A tyrosine on one of the target's β-strands lies in the middle of the site considered here, flanked by the neighbouring strands and a scattering of hydrophobic side chains. The target is a zeta toxin domain-containing protein, or possibly one domain of it, and the binder is a 65-residue minibinder. Nothing here rests on measurement: structures and effects on binding alike are predictions.

Target sequence: MPFINADEIQRHRWPDEIDNPQRSYEAATIAATQRETMIRQGRSFATETVFSHPSKLELIRQAQHQGFMVALYHIHVATPELAAMRVETRRQLGGHDVPVDKLYSRFPRTLTYLREAVRLAERALVFDNSRIGKTHRHLLSLSHGLVTRLSEDLPDWALAQYGPEIRRYRGET

Starting binder sequence: MDEEFLEKALKSIDRKAEKKGVPTDNKKGYETIKKYAKESFEEIEEIKKKYGVKSIKVIFIFVIL

Here is the predicted structure of the unmutated complex.
Amino acid sequence: MPFINADEIQRHRWPDEIDNPQRSYEAATIAATQRETMIRQGRSFATETVFSHPSKLELIRQAQHQGFMVALYHIHVATPELAAMRVETRRQLGGHDVPVDKLYSRFPRTLTYLREAVRLAERALVFDNSRIGKTHRHLLSLSHGLVTRLSEDLPDWALAQYGPEIRRYRGET
Amino acid sequence: MDEEFLEKALKSIDRKAEKKGVPTDNKKGYETIKKYAKESFEEIEEIKKKYGVKSIKVIFIFVIL
Repeated sequence: MPFINADEIQRHRWPDEIDNPQRSYEAATIAATQRETMIRQGRSFATETVFSHPSKLELIRQAQHQGFMVALYHIHVATPELAAMRVETRRQLGGHDVPVDKLYSRFPRTLTYLREAVRLAERALVFDNSRIGKTHRHLLSLSHGLVTRLSEDLPDWALAQYGPEIRRYRGET
Repeated sequence: MDEEFLEKALKSIDRKAEKKGVPTDNKKGYETIKKYAKESFEEIEEIKKKYGVKSIKVIFIFVIL
């Protein structure tokens, strides 16, 4: 099964330009074209990407329209954005006074689109890789945004990112 | 099951973890992700048998944050 990775394409095509933003953009375009070609050909593949742009959500919808099953793996590696969400989400899950528009303005668009992608995917699996000795711990699984398995001990960042889905699973609407 | 894509995905995870100053030796976590990937493929094979479908097209998306 092919693995499509824009960083790998950039390192292969332009080995002396690893830090060049224009080459990063070109590599991402090549990766996007490769993914679209695989979908059109009905060929299974794996890819690494970030959901920084809504076109990645459209990729999922197009693939599903073509009869693909989409499995998404969210792996948390100690990002400052997710750490900042820990404090805010504990307050929001316990309080009802935070305006929705203020909530979304505090989340990076990548995290917002990622949650939308989890709602589309037939399978999504979420892992914590942020702690020494407890790396790649499975936290939850979802199908079309519905939790199907949930760990008892959830870090604050997972509660921040998937709070509504977790509350639904626990019967807390 | 072809696990070559999984090895490449795990290399990318290790590289990004190292760049962020997170420990890079994640052998136990590697086996955990490999286990869940294998279970996902087994579920697909069960669906094929149940409905008489010869193949199911799959996309695996890795998001490392």

The binder has two helices and a C-terminal strand. This strand slots between two target strands, hydrogen bonding through its backbone to Phe45, Thr47 and Thr49 on one side and to Met69, Ala71, Tyr73 (the central tyrosine) and Ile75 on the other. Each trial makes a change to the binder and compares it with the running best, initially the starting design.

The first trial, Tyr36Met, alters a second-helix residue that rests against the target's Leu125, Phe127 and His138 and hydrogen bonds to its Arg149. The prediction: no change in binding. Methionine keeps the packing but loses the hydrogen bond, which suggests that this bond is dispensable.

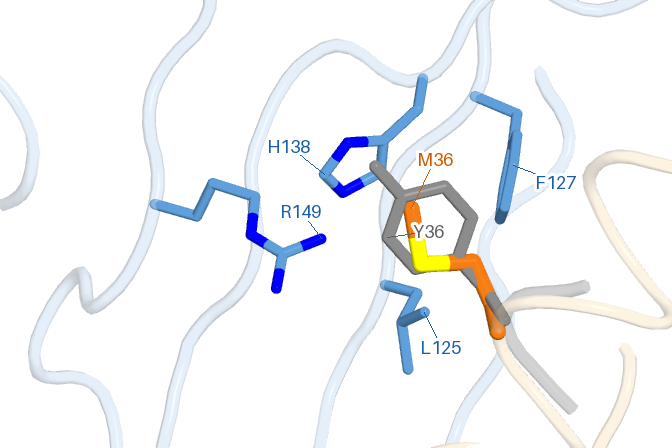
Tyr36Met beside target Leu125, Phe127, His138 and Arg149, with the old side chain in gray, the new one in orange and target residues in blue. Here and below, any dashes link polar atoms that lie close in one sampled model; a bond that most other predictions lack is treated as absent in the text.

Phe62His is also built from the starting design. The phenylalanine, on the binder's strand, lies against target Glu48 and Tyr73, with backbone bonds to Thr47 and Thr49. The variant is predicted to be the weaker binder. Histidine keeps the same partners, so the local contacts do not explain the loss, though a more polar ring may suit this position less well.

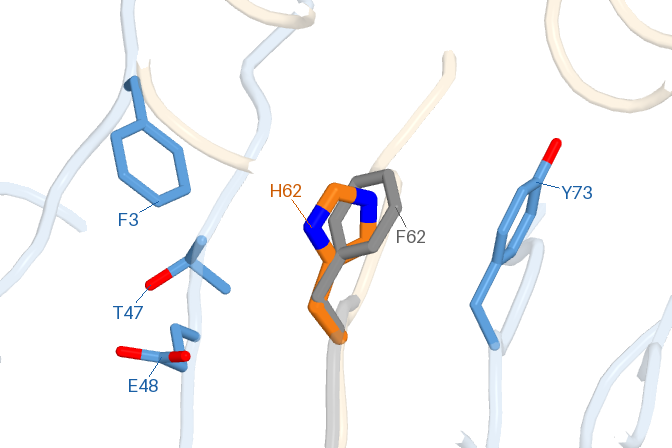
Phe62His with target Phe3, Thr47, Glu48 and Tyr73.

Phe62Ile removes the same ring from between target Glu48 and Tyr73. In the model, this variant looks like neither a better nor a worse binder than the running best. Isoleucine retains the backbone bonds without the side-chain packing. Its β-branched shape favors strands, which may compensate.

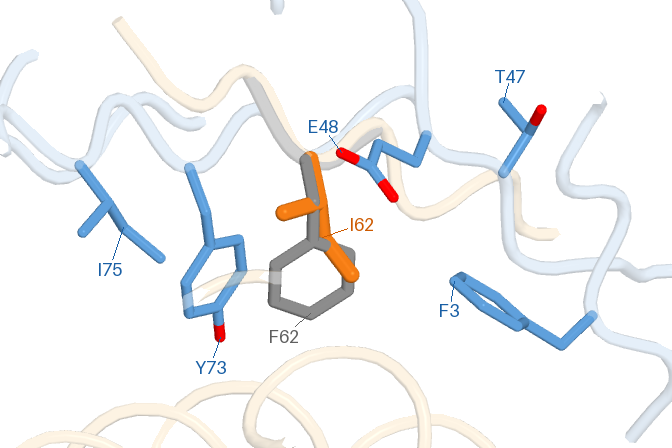
Phe62Ile with target Thr47, Glu48, Tyr73 and Ile75.

Asn26Glu changes a binder loop residue that leans on target His136. Its predicted effect is to leave binding as it was. The glutamate only grazes target Gly133, Thr135 and His136, so the original contact probably contributes little.

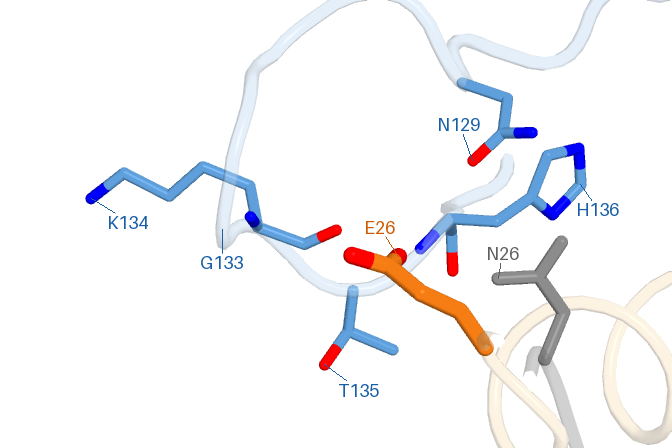
Asn26Glu near target Gly133, Thr135 and His136.

In the same loop, Pro23Glu replaces a proline that touches target Ile132. The computed outcome: binding is unchanged. Glutamate still reaches Ile132, and the rigidity of proline appears unnecessary here.

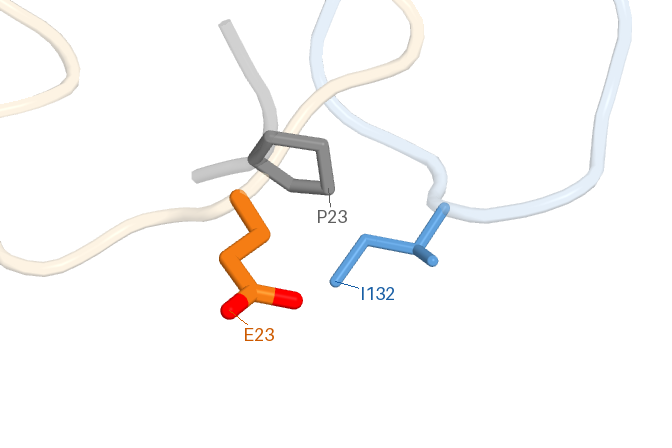
Pro23Glu next to target Ile132.

Tyr36Phe removes the hydroxyl from the binder tyrosine that covers target Leu125, Phe127 and His138 and bonds to Arg149. Set against the running best, the variant is predicted to be the stronger binder, and it is carried forward. Phenylalanine keeps the packing and now lies against Arg149, while the binder's helix gains hydrogen bonds to target Tyr73. Since methionine brings no gain, this largely hydrophobic patch seems to prefer a flat ring without a polar tip.

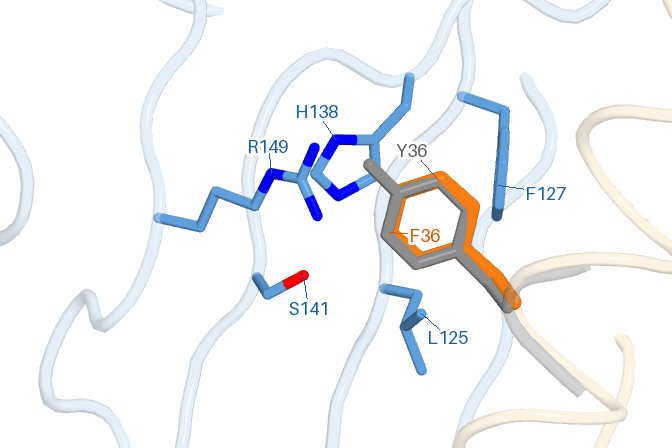
Tyr36Phe with target Leu125, Phe127, His138 and Arg149.

Phe60Ile acts on a binder strand residue whose ring touches target Met1, Ala46, Ala71 and Tyr73. The variant looks, in prediction, like a better binder, and it becomes the running best. Isoleucine keeps Ala46, Tyr73 and the backbone bonds to Phe45 and Thr47. Target Tyr73 loses its recent hydrogen bonds to the helix and meets the binder's Ile33 instead. A compact, strand-favoring side chain plausibly fits better beside this tyrosine, even though it reaches less of the target.

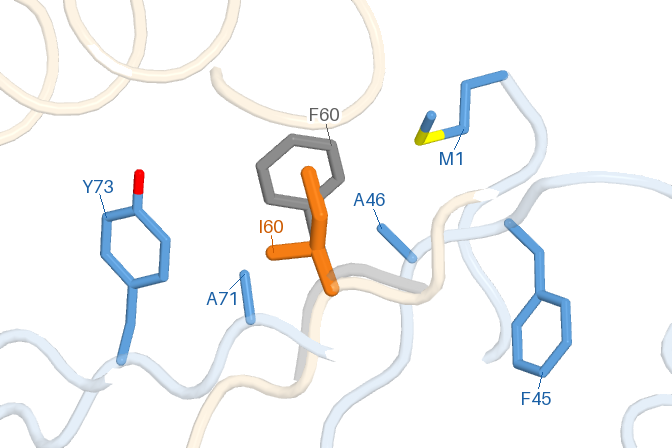
Phe60Ile with target Met1, Ala46, Ala71 and Tyr73.

On this new background, Phe62Met replaces the binder ring lying against target Glu48 and Tyr73. The expected effect is to reduce binding sharply. Methionine keeps Tyr73 and the backbone bonds but loses Glu48, and the binder's Ile33 and Ile61 lose touch with target Tyr73 and Thr47, respectively. Isoleucine is tolerated here without the Glu48 contact, albeit on the earlier background, so the likelier cause is that a flexible, unbranched chain supports the strand poorly.

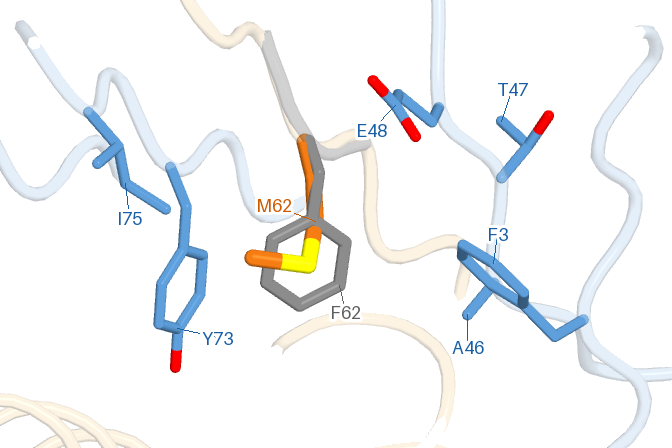
Phe62Met with target Thr47, Glu48, Tyr73 and Ile75.

Ser40Phe enlarges a residue of the binder's second helix that only brushes target Tyr73. The prediction: a better binder, which takes over as the running best. The new ring reaches target Ala71 and Arg123. It probably fills space above the small alanine and buries the aliphatic part of the arginine, neither of which serine can do.

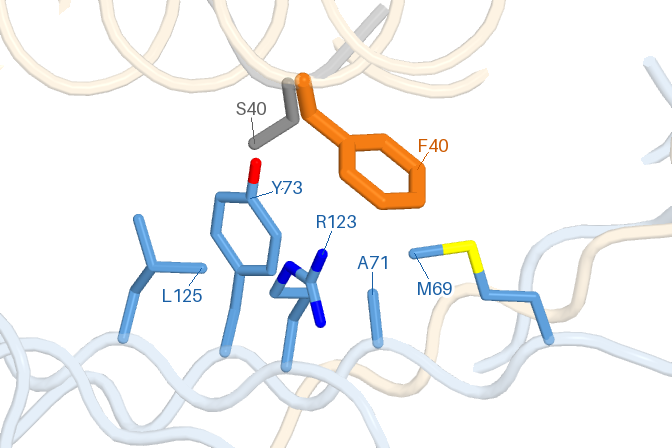
Ser40Phe with target Ala71, Tyr73 and Arg123.

Tyr30Gly strips the side chain from a binder residue in marginal contact with target His136. Built from the running best, the variant is computed to be neither stronger nor weaker. Glycine makes a backbone hydrogen bond to His136, and the ring apparently adds little to the interface.

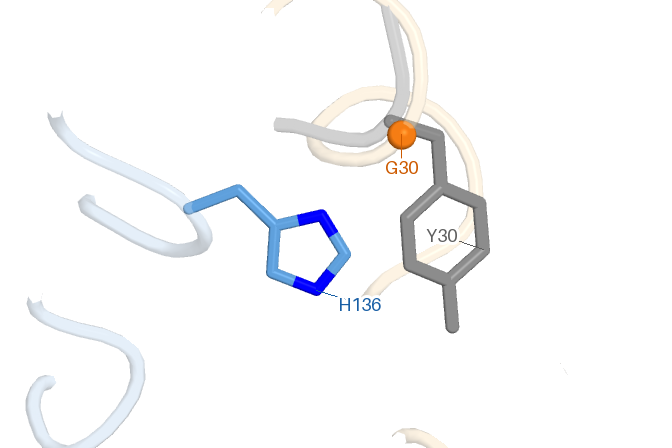
Tyr30Gly near target His136.

Leu65Ile changes the binder's C-terminal residue, held by backbone bonds to target Ile75, Val77 and Ala78. As modelled, the variant looks no better and no worse than the running best. The bonds persist, and an added contact with target His74 brings no benefit, suggesting that the backbone does most of the work here.

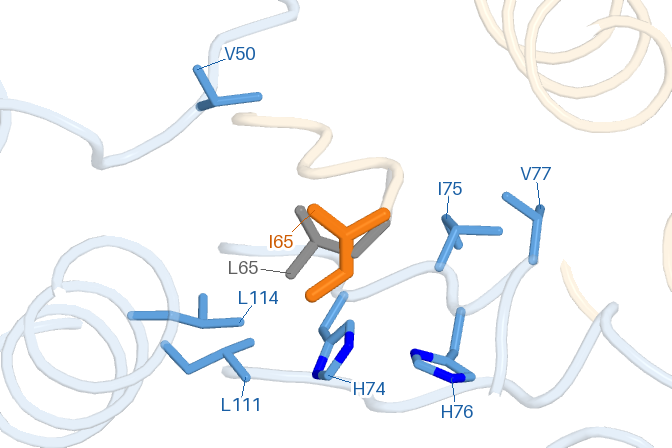
Leu65Ile with target His74, Ile75 and Val77.

Ile61Leu concerns a binder strand residue nestled against Thr47, Phe51 and Ile60 of the target. The change is expected to leave binding where it stands. Leucine keeps the target's Ile60 and trades the others for Val70 and Leu72, with backbone bonds to Ala71 and Tyr73 intact. The pocket seems to accept either aliphatic shape.

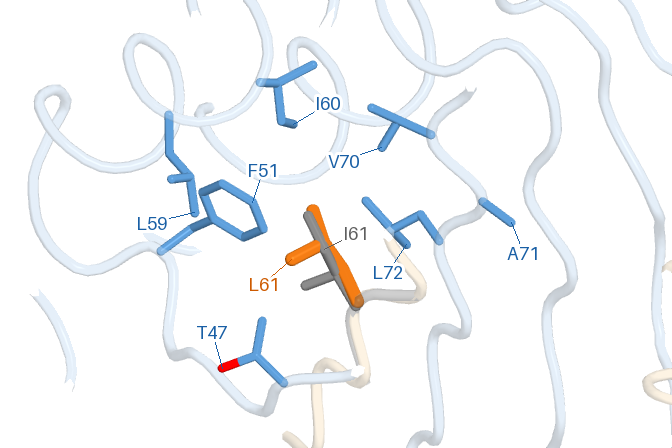
Ile61Leu among target Thr47, Phe51, Ile60, Val70 and Leu72.

Glu39Asp shortens a binder side chain that forms a salt bridge with target Arg149. The modelled result: no change in binding. Aspartate makes no lasting contact with the target, so the bridge is probably worth little, as is common for ion pairs exposed to water.

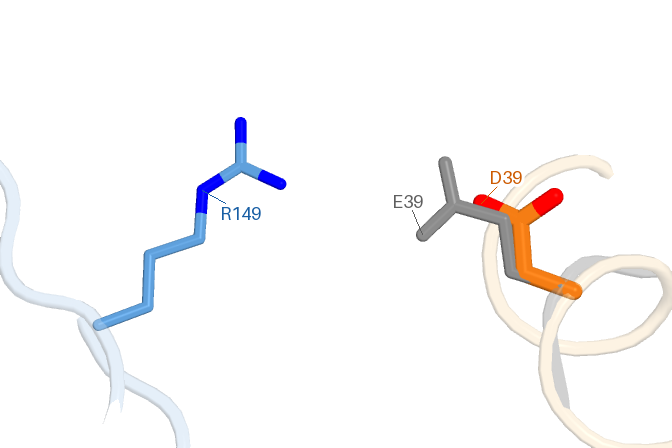
Glu39Asp near target Arg149.

Phe62Leu returns to the binder ring that contacts target Glu48 and Tyr73. Of the variant and the running best, the variant is predicted to be the weaker binder. Leucine keeps Glu48 and the backbone bonds and exchanges Tyr73 for Ile75, while the binder's Ile61 again loses target Thr47. Hydrophobicity alone is evidently insufficient. One reading that fits all the variants here is a need for strong strand preference, which phenylalanine and isoleucine have in greater measure than histidine, methionine or leucine.

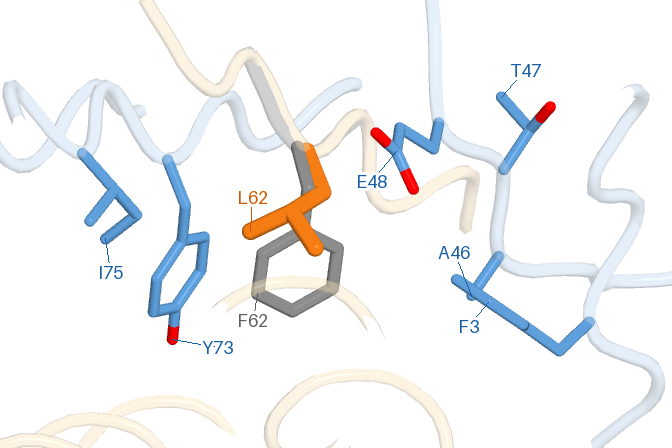
Phe62Leu with target Thr47, Glu48, Tyr73 and Ile75.

Ile59Gly deletes a binder side chain that sits against target Ile39, Phe45 and Phe68. The variant looks, by computation, about as good a binder as the running best. Only the backbone bonds to target Met69 and Ala71 remain. The contacts do not explain why losing so much packing costs nothing, though the strand pairing may suffice at this point.

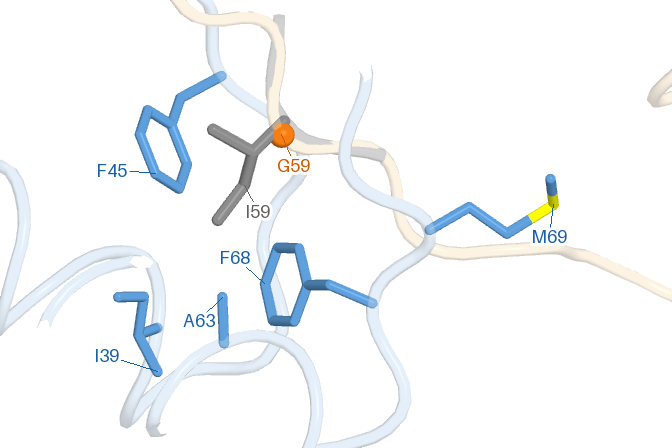
Ile59Gly with target Ile39, Phe45, Phe68 and Met69.

Gly29Val adds a side chain where the binder's second helix skims target Thr135 and His136. In effect, it is predicted to leave binding unaltered. Valine reaches target Phe127, but the binder's Ile13 and Ile33 lose His136 and its Phe36 loses Arg149, so gains and losses may cancel.

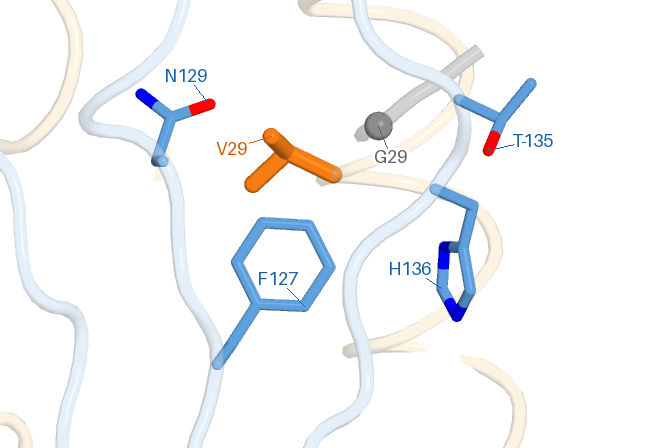
Gly29Val with target Phe127, Thr135 and His136.

Lys57Arg changes the binder residue leading into the strand, which lies along target Gly42, Gly67 and Phe68 and hydrogen bonds to the backbones of Gln66 and Met69. The prediction: binding stays the same. Arginine keeps all of these except Gly67, so either long, basic side chain appears to serve.

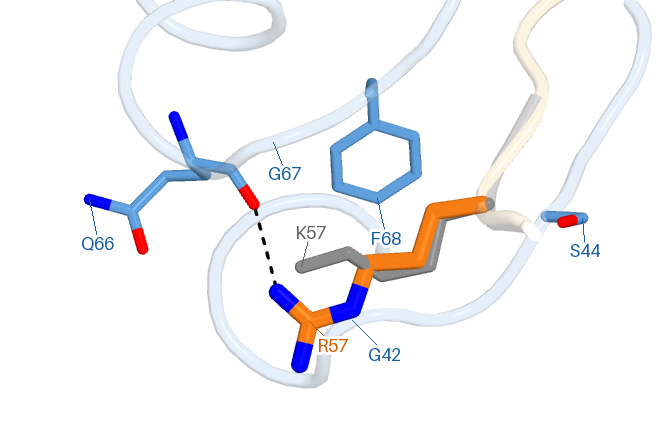
Lys57Arg with target Gly42, Gln66, Gly67 and Phe68.

Phe40Tyr adds a hydroxyl to the binder ring resting on target Ala71 and Arg123. Relative to the running best, the variant is expected to bind neither more nor less strongly. Tyrosine has the same partners, which suggests that the ring matters and the hydroxyl is merely accommodated.

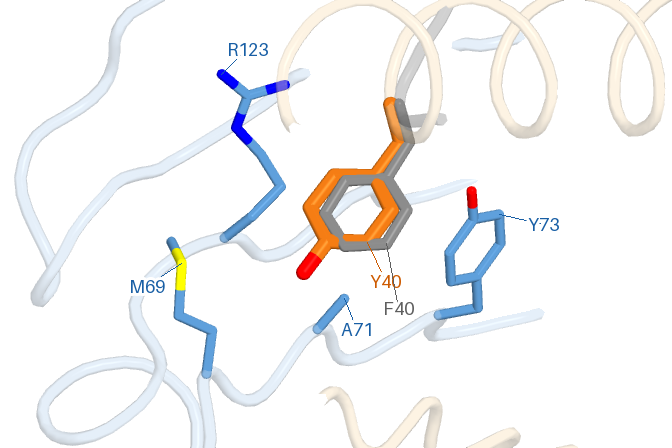
Phe40Tyr with target Ala71, Tyr73 and Arg123.

Ile59Leu reshapes the binder side chain that meets target Ile39, Phe45 and Phe68. The modelled variant looks like neither a better nor a worse binder. Leucine touches target Phe45 and Val70 and keeps the backbone bonds. As with glycine, the side chain seems to matter less than the strand pairing.

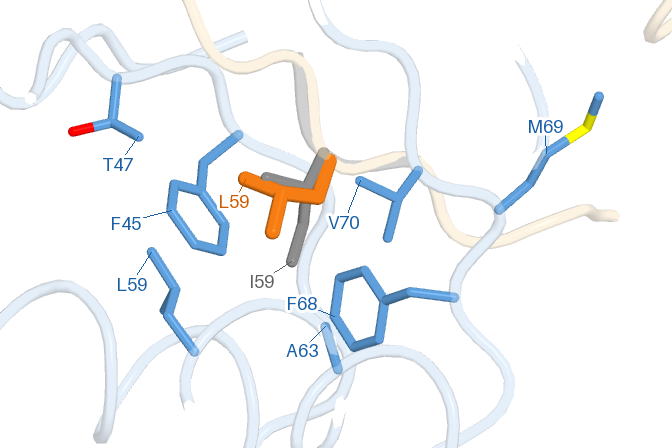
Ile59Leu with target Phe45, Phe68, Met69 and Val70.

The best design overall is therefore Tyr36Phe/Phe60Ile/Ser40Phe. It is predicted to bind far better than the starting design, and its interface is modelled with confidence.

Final binder sequence: MDEEFLEKALKSIDRKAEKKGVPTDNKKGYETIKKFAKEFFEEIEEIKKKYGVKSIKVIIIFVIL

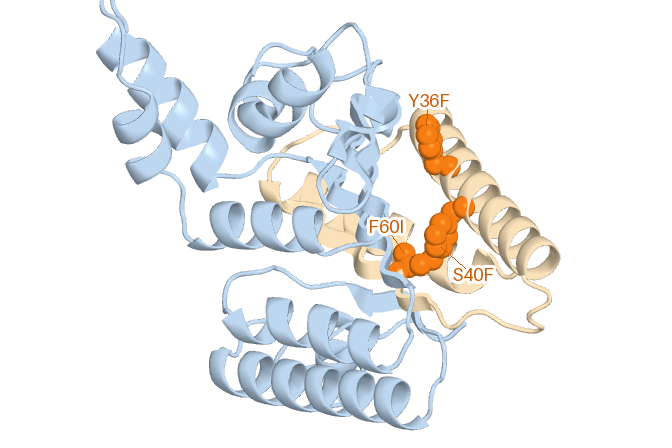
The final complex, with the target in pale blue, the binder in pale orange and the side chains that differ from the start as orange spheres.

For this target, the predictions favor a binder strand, spanning roughly residues 58 to 65, that pairs with target strands on both sides. Within it they favor compact isoleucine over phenylalanine at position 60, beside target Ala46 and Tyr73. At position 62 they favor keeping phenylalanine, with isoleucine tolerated on the starting background, and avoiding histidine, leucine and especially methionine. Position 61 accepts isoleucine or leucine, as does position 65, and position 59 tolerates even glycine.

On the binder's second helix, the predictions favor aromatic rings laid over the target's sheet: phenylalanine rather than tyrosine or methionine at position 36, against target Leu125, Phe127 and His138, and phenylalanine or tyrosine rather than serine at position 40, over target Ala71 and Arg123. The changes tried at binder positions 23, 26, 29, 30 and 57 make no predicted difference, and side-chain hydrogen bonds or salt bridges to target Arg149 appear expendable. The predicted gains come from matching hydrophobic side chains to the space available around target Tyr73 while keeping the strand pairing intact.